# Refining a nanobody against a Serratia fonticola tail assembly chaperone

Target sequence: MSDTTEGDLEKLLSTREIEVGKEKLTIREYSLIDSLALYQVIDPFIEALAEVMKASEMPDVEQVRAVMAEHKERIPELIGRAIDRPAAWVAKLSAADSLILIDWWWVLNRAFFIGAATRKIRATQGNKEK

Starting nanobody sequence: QVQLQESGGGLVQPGGSLRLSCAASGRLFFILADSWFRQAPGKEREFVATAISWADIPFYADSVQGRFTVSRDNAKNTVYLQMNSLKPEDTAVYYCAILLIDEGGERKLYWGQGTQVTVSS

The predicted pose of the binder on its target:
């Protein structure tokens, strides 16, 4: 039996059940299949996040929300994949209902986004050093 | 190298309070969560509390809910654990841990050395 405390933290950050409106939802961390399915949608968002991170290694909440706002047409699809709902369903949520969903979606998936953005920054710095 | 230094442990009577601190130094790239764990003699290390660094959302083990409060001072890169209404069952070595994304984009977990908390009559 594993007694690593890392496993408890990983469970906390891999899935979450919430209530949005009258619907019970499970929010997941992206799988490999999710990331591949989102490939064309996700890249412009990651590039924008990488630009913010070049100016600030630790982007704050408002900086991340600004990037989300700039890519508002893409966000419903990104969230929808994590909850197994259509983008249109997400896009029709009231602002009040969407707040908890957006925050938990980001909490569970930010490691993927931040990691990808970091790798893009590193690749750019490597090219400049040539 | 990330280094974590806990402080604030000690001996306290039941019902008393202590405040633990965890000062982080080194290349803290992107912090995901700041956590506290504890290990009592003869027992496995167990989760106590975490602060998720996005919306300052705390999570607590059932055994400490309502008595312990985790908080963060971003200016000092320091995490606190306020422990109130302490019980003998809280006696343990308390460890600070930080989960982060490093400069290479990889998820890493760092641990402190631990600080002893003893609650006895």
């Amino acid at each position: 039996m594993s007694d690593t405390t890392e496993g408890d933290l990983e469970k906390l950050l891999s899935t979450r059940e919430i209530e949005v409106g009258k619907e019970k939802l499970t929010i997941r961390e992206y799988s490999l299949i999710d990331s591949l399915a989102l490939y064309q949608v996700i890249d412009p968002f990651i590039e924008a996040l990488a630009e913010v991170m070049k100016a600030s290694e630790m982007p704050d909440v408002e900086q991340v929300r600004a990037v989300m706002a700039e890519h508002k047409e893409r966000i419903p699809e990104l969230i929808g994949r994590a909850i197994d709902r259509p983008a249109a369903w997400v896009a029709k949520l009231s602002a009040a209902d969407s707040l908890i969903l957006i925050d938990w979606w980001w909490v569970l998936n930010r490691a993927f986004f931040i990691g990808a953005a970091t790798r893009k920054i590193r690749a750019t710095q490597g090219n400049k050093e040539k | 190298q990330v280094q974590l230094q806990e402080s604030g442990g000690g001996l306290v009577q039941p019902g008393g309070s202590l405040r633990l601190s965890c000062a982080a130094s080194g290349r803290l790239f992107f912090i995901l969560a700041d956590s506290w764990f504890r290990q009592a003699p003869g027992k496995e290390r167990e989760f106590v509390a975490t602060a998720i660094s996005w919306a300052d959302i705390p999570f607590y083990a059932d055994s400490v809910q309502g008595r312990f409060t985790v908080s963060r001072d971003n200016a000092k890169n320091t995490v606190y654990l306020q422990m109130n209404s302490l019980k003998p069952e809280d006696t343990a070595v308390y460890y600070c841990a930080i989960l982060l994304i490093d400069e290479g984009g990889e998820r890493k977990l760092y641990w402190g050395q631990g600080t002893q908390v003893t609650v006895s009559s």

The site on the chaperone is mostly helical. It includes a leucine-rich stretch (L9, L12, L13), a surface running from V61 and V64 to D103, W104, W106 and V107, and a helical face from R110 to R122. Loop residues E29 and M58 also border the nanobody.

Each chain is numbered sequentially, so binder positions follow no antibody scheme. All structures here are models, and every effect on binding is a prediction drawn from them. Each round mutates the working design, meaning the best one so far, and is judged against it.

## Round 1: G to L at position 105

Binder G105, in CDR3, hydrogen bonds to target R119 through its backbone. With leucine there, the nanobody is predicted to be a better binder.

L105 lies against target G115, T118 and R119. Binder E103 also gains a backbone hydrogen bond to target R122, while binder F30 leaves target P59. Leucine probably helps by covering the helix surface that G115 leaves open. It joins the working design.

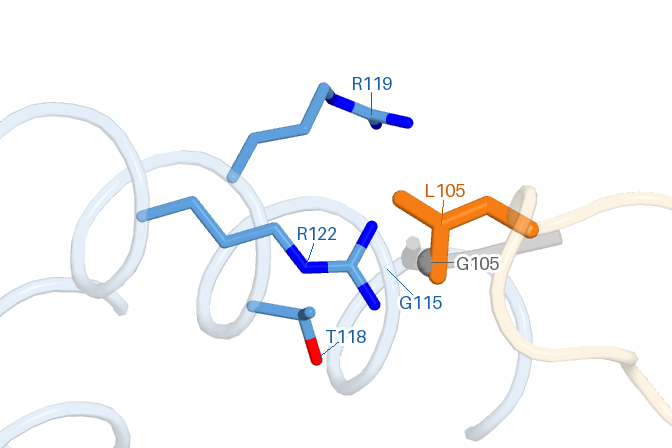
G to L at position 105 beside target G115, T118, R119 and R122, with the old side chain gray, the new one orange and target residues blue. Only one of the repeated predictions is pictured each time, with dashes for its possible hydrogen bonds; the discussion ignores those that don't recur across predictions.

## Round 2: T to I at position 50, R to Y at position 107

Binder T50, in CDR2, grazes target L9 and L12, and binder R107, in CDR3, forms a salt bridge with target E29. With isoleucine and tyrosine, the predicted hold on the target is far looser.

The variant has no reliable modeled placement. Tyrosine cannot supply the positive charge that E29 pairs with, but either mutation could be responsible. Neither is kept.

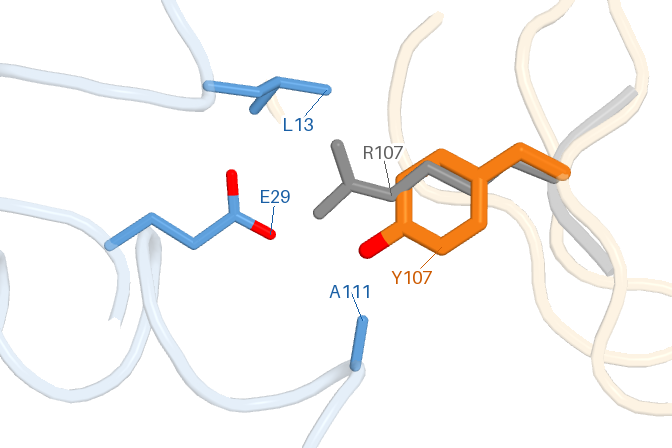
R to Y at position 107, overlaid on the earlier design's pose, with target L13, E29 and A111.

## Round 3: S to A at position 53, L to P at position 99

Binder S53, in CDR2, hydrogen bonds to target R110, while binder L99, in CDR3, rests against target L9. The computed effect of alanine and proline on binding is a large reduction.

The model settles on no convincing arrangement. Alanine removes a hydroxyl, and proline may distort the base of CDR3, though their effects cannot be separated. Both are dropped.

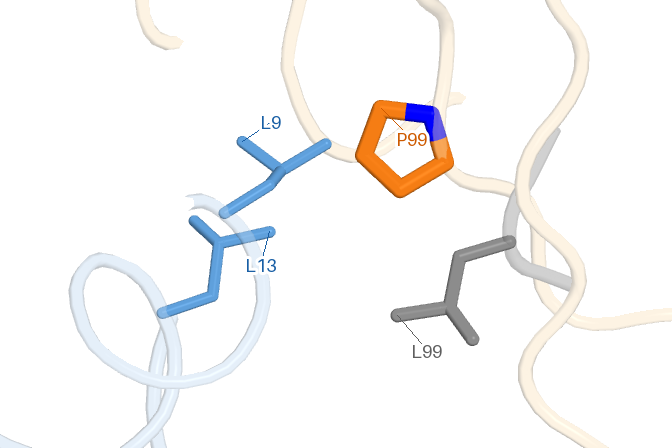
L to P at position 99, with target L9 and L13.

## Round 4: E to D at position 103, R to K at position 107

Binder E103 reaches target R122 through its backbone, and binder R107 pairs with target E29. The predicted effect of aspartate and lysine is about neutral.

Both interactions survive. That makes chemical sense, since a backbone bond need not depend on side-chain length and lysine retains the positive charge. The working design stays as it is.

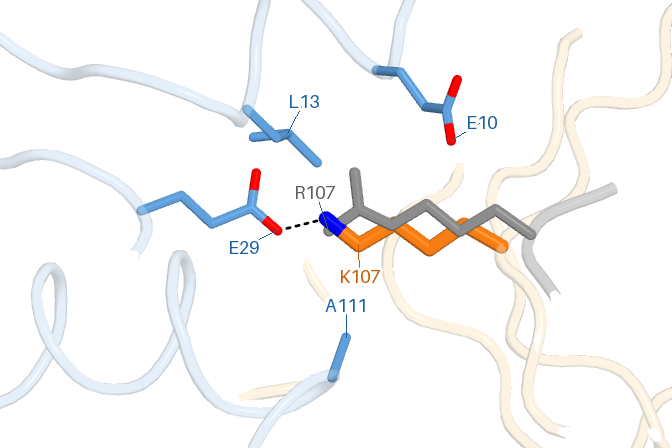
R to K at position 107, with target E10, L13, E29 and A111.

## Round 5: F to S at position 29, F to G at position 30

In CDR1, binder F29 contacts target M58, and binder F30 contacts target M58, R110 and I114. The binder carrying serine and glycine shows a predicted loss of affinity.

S29 hydrogen bonds to target E57, while G30 only brushes M58. The new polar contact apparently cannot make up for removing both rings from a largely hydrophobic patch. The pair is discarded.

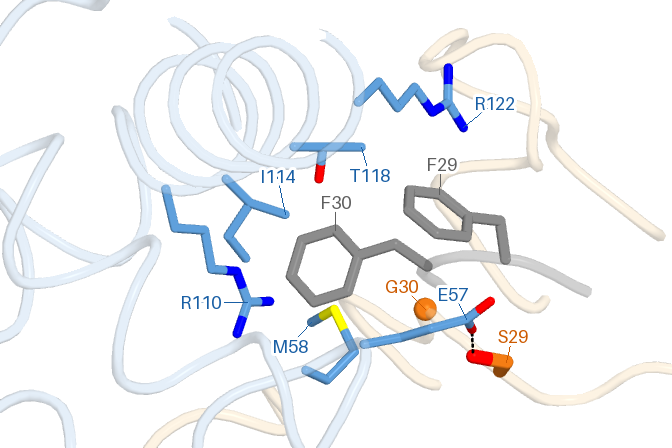
F to S at position 29 and F to G at position 30, with target E57, M58, R110, I114, T118 and R122.

## Round 6: F to S at position 29, S to Y at position 35

Binder F29 sits against target M58, and binder S35, also in CDR1, lightly contacts target L9. Serine at 29 with tyrosine at 35 makes for a much worse binder in the prediction.

No dependable pose emerges. The variant in round 5 still docks with S29, so crowding by the bulky tyrosine is a reasonable suspicion, although it is not tested alone. Neither mutation carries forward.

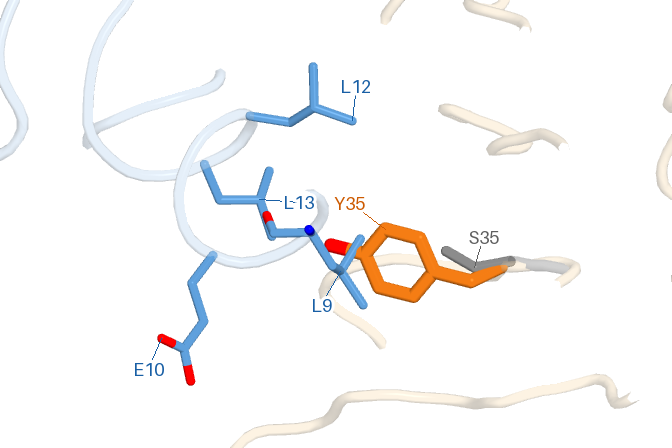
S to Y at position 35, overlaid on the earlier design's pose, with target L9, E10, L12 and L13.

## Round 7: F to L at position 30, S to D at position 53

Binder F30 lies against target M58, R110 and I114, and binder S53 hydrogen bonds to that same arginine. With leucine and aspartate, the modeled hold is firmer.

L30 keeps M58 and I114 but gives up R110, to which D53 makes a backbone hydrogen bond. Leucine seems sufficient for the hydrophobic patch, and a negative charge near R110 is plausibly favorable. Both enter the working design, with the credit undivided.

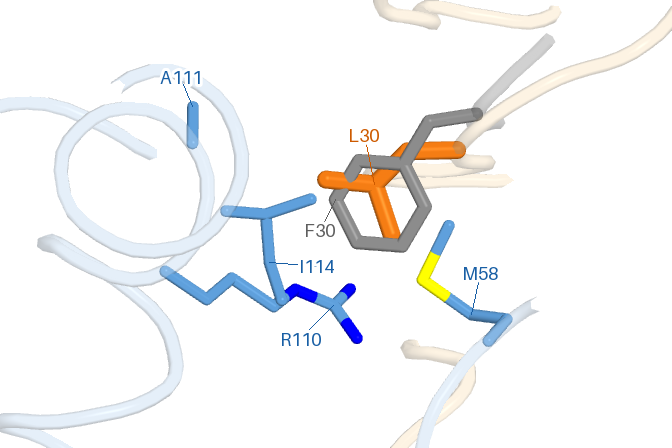
F to L at position 30, with target M58, R110, A111 and I114.

## Round 8: L to G at position 105

Binder L105 covers target G115, T118 and R119. The expected effect of returning to glycine is a large reduction in binding.

G105 makes no persistent contact, and the backbone bond from binder E103 to target R122 disappears. Together with round 1, this suggests that leucine both buries surface and steadies the neighboring loop. L105 stays.

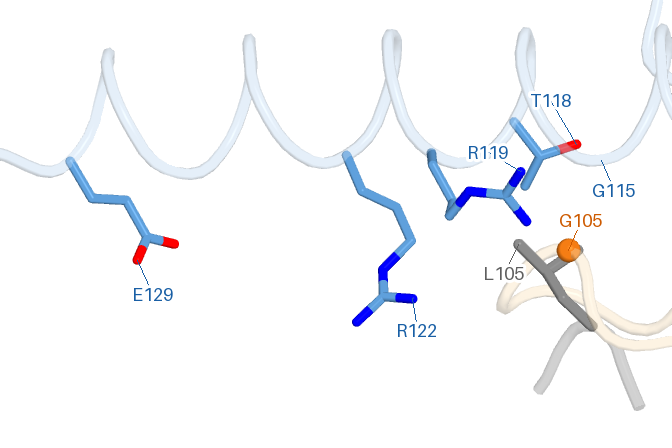
L to G at position 105, with target G115, T118, R119, R122 and E129.

## Round 9: A to G at position 33, I to L at position 101

Binder A33, in CDR1, skims target L13, and binder I101, in CDR3, leans on target A111. The predicted effect of glycine and leucine is positive.

Little changes locally: G33 grazes target L9 and L13, and L101 keeps A111. Elsewhere, binder D53 trades its backbone bond to target R110 for a salt bridge, while binder L32 loses its packing with R110 and binder T50 with target L12. A small loop adjustment favoring the salt bridge may explain the gain, but neither mutation is isolated. Both are kept.

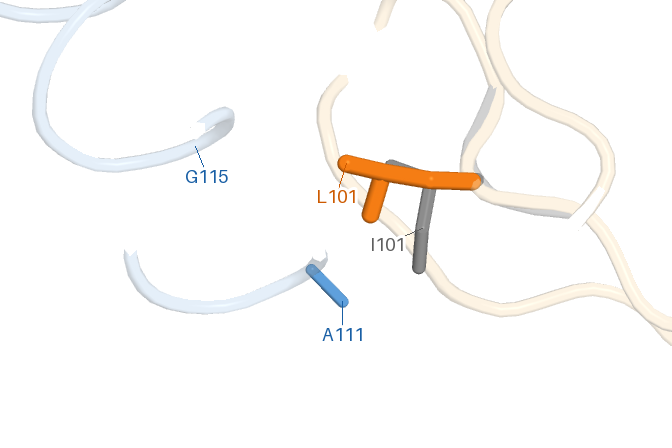
I to L at position 101, with target A111 and G115.

## Round 10: L to E at position 30, L to I at position 32

Binder L30 contacts target M58 and I114. Binder L32 touches target A111 and hydrogen bonds to target R110 through its backbone. The binder carrying glutamate and isoleucine shows a large predicted loss of affinity.

The modeled docking becomes uncertain. A charge probably suits M58 and I114 poorly, and isoleucine's branching near the backbone could also disturb CDR1. Both leucines remain.

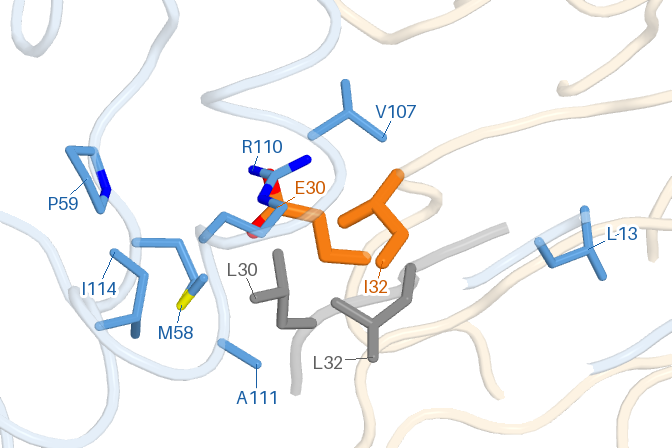
L to E at position 30 and L to I at position 32, with target L13, M58, P59, V107, R110, A111 and I114.

## Round 11: E to D at position 103

Binder E103 has its backbone bond to target R122. Aspartate, now tried alone, makes for an essentially unchanged binder in the model.

D103 preserves the bond and sits near the like charge of target E57, with no evident net cost. Side-chain length seems to matter little between these acids. The working design keeps E103.

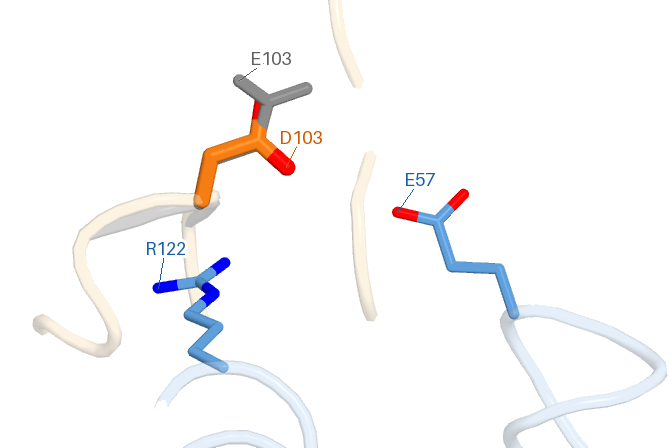
E to D at position 103, with target E57 and R122.

## Round 12: L to N at position 105

Binder L105 spans target G115, T118 and R119. With asparagine, the computed hold is looser.

N105 touches G115 and hydrogen bonds to its backbone, but loses T118 and R119. Asparagine is close to leucine in size, so this spot appears to reward nonpolar coverage more than an added hydrogen bond. Leucine is retained.

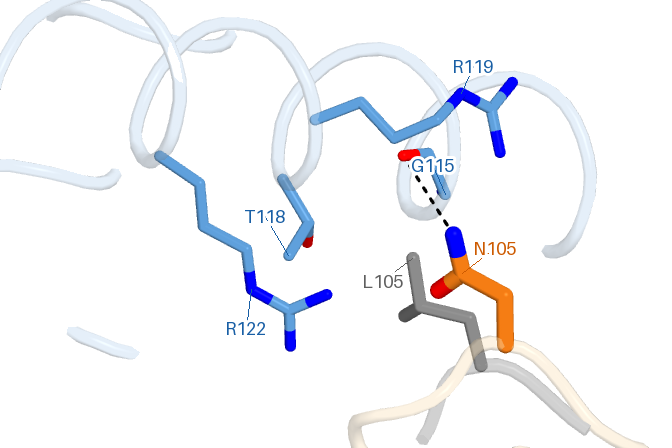
L to N at position 105, with target G115, T118, R119 and R122.

## Round 13: A to Y at position 55, E to Q at position 103

Binder A55, in CDR2, rests against target D103, while binder E103 bonds to target R122. The predicted effect of tyrosine and glutamine is a reduction in binding.

Binder Q103 keeps the backbone bond. Y55 contacts target D103 and W104, but binder W54 loses both its hydrogen bond and its packing with that aspartate. Tyrosine may be displacing its neighbor, though the lost charge at binder position 103 could contribute. Neither is adopted.

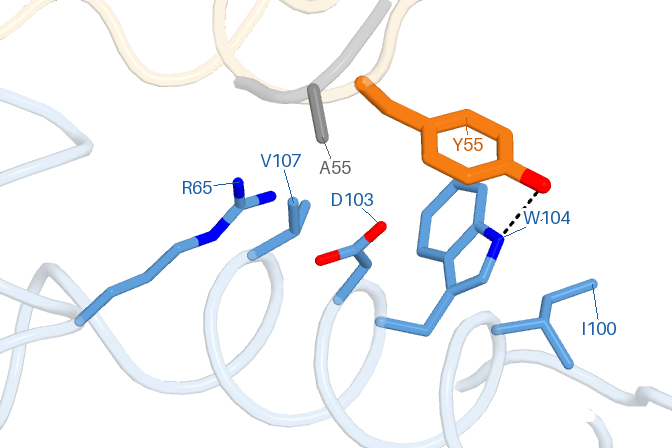
A to Y at position 55, with target R65, I100, D103, W104 and V107.

## Round 14: E to D at position 103, G to D at position 104

Binder E103 bonds to target R122, whereas binder G104 has no lasting target contact. The modeled effect of the two aspartates is roughly neutral.

The backbone bond persists, and D104 also stays clear of the target, which probably explains the tolerance. A salt bridge appears between binder R27 and target E57 without a clear benefit. The working design is unchanged.

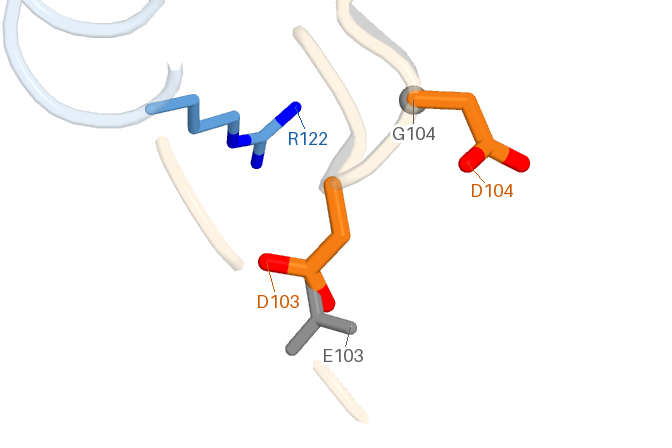
E to D at position 103 and G to D at position 104, with target R122.

## Round 15: L to S at position 109

Binder L109, in CDR3, lies against target L9. The binder carrying serine shows a predicted gain in affinity.

S109 makes only slight contact with L9. Binder L30 gains contact with target R110, while binder S35 loses its packing with target L9 and binder I52 with target W104. These contacts do not readily explain the improvement. The mutation joins the working design.

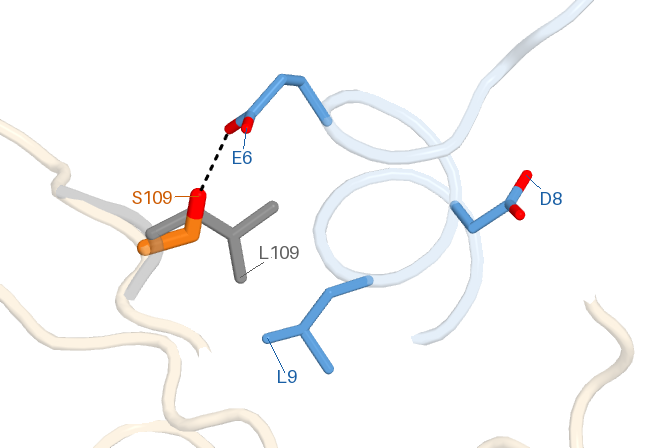
L to S at position 109, with target E6, D8 and L9.

## Round 16: W to K at position 54, A to H at position 55

Binder W54, in CDR2, nestles among target V61, V64, D103, W106 and V107 and hydrogen bonds to D103, which binder A55 also touches. Lysine and histidine make for a far worse predicted binder.

K54 finds no stable contact, and H55 merely grazes target V61 and D103. Losing the indole, which combines a broad nonpolar face with a hydrogen bond donor, is the likely cause, although histidine may share the blame. Both are rejected.

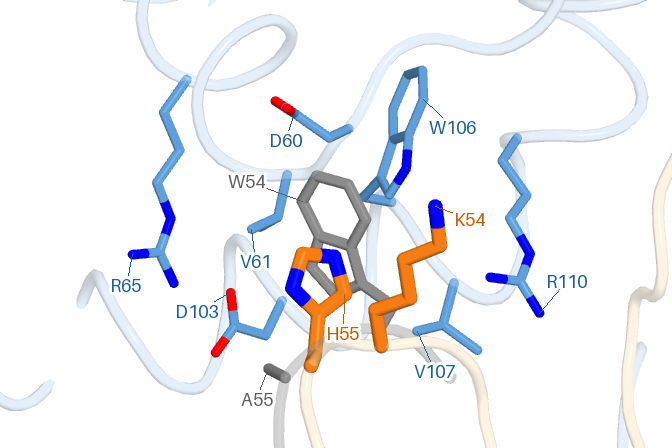
W to K at position 54 and A to H at position 55, with target D60, V61, R65, D103, W106, V107 and R110.

## The final design

The overall best is the design from round 15, carrying L30, G33, D53, L101, L105 and S109. It is predicted to bind far better than the starting nanobody, with a confidently modeled interface.

Final sequence: QVQLQESGGGLVQPGGSLRLSCAASGRLFLILGDSWFRQAPGKEREFVATAIDWADIPFYADSVQGRFTVSRDNAKNTVYLQMNSLKPEDTAVYYCAILLLDEGLERKSYWGQGTQVTVSS

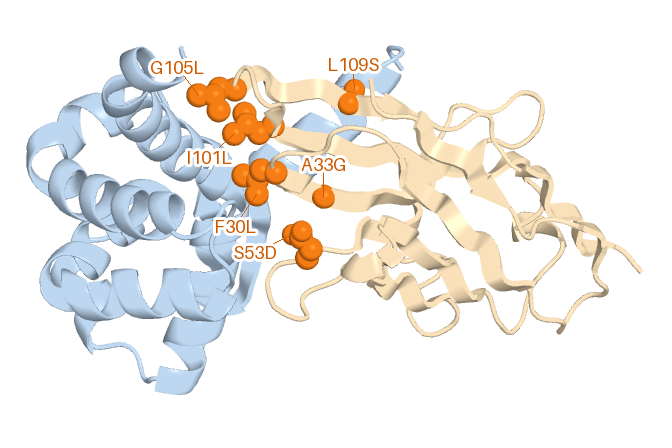
The final complex, with the target pale blue, the binder pale orange and side chains that differ from the start as orange spheres.

## What this target wants from a binder

The predictions favor hydrophobic coverage of several patches. The clearest case is binder position 105, where leucine over target G115, T118 and R119 beats both glycine and asparagine. Mostly paired mutations also support tryptophan at 54 in the pocket around target V61 and W106, a small neighbor at 55, and hydrophobic residues at 29 and 30 against target M58 and I114. In the final model, binder F37, F47, F59 and L99 cover the target's leucine-rich stretch, though serine is favored over leucine at nearby binder position 109.

The favored polar contacts are an acid at binder 53 and the CDR1 backbone facing target R110, arginine or lysine at binder 107 facing target E29, and the backbone of binder 103 facing target R122. Either acid serves at 103, and 104 tolerates aspartate.

The predictions argue against trading the hydrophobic side chains at 29, 30, 54 or 105 for polar ones. They also caution against bulky rings at 35 or 55, proline at 99 and losing the charge at 107, although each of these appears only alongside another mutation.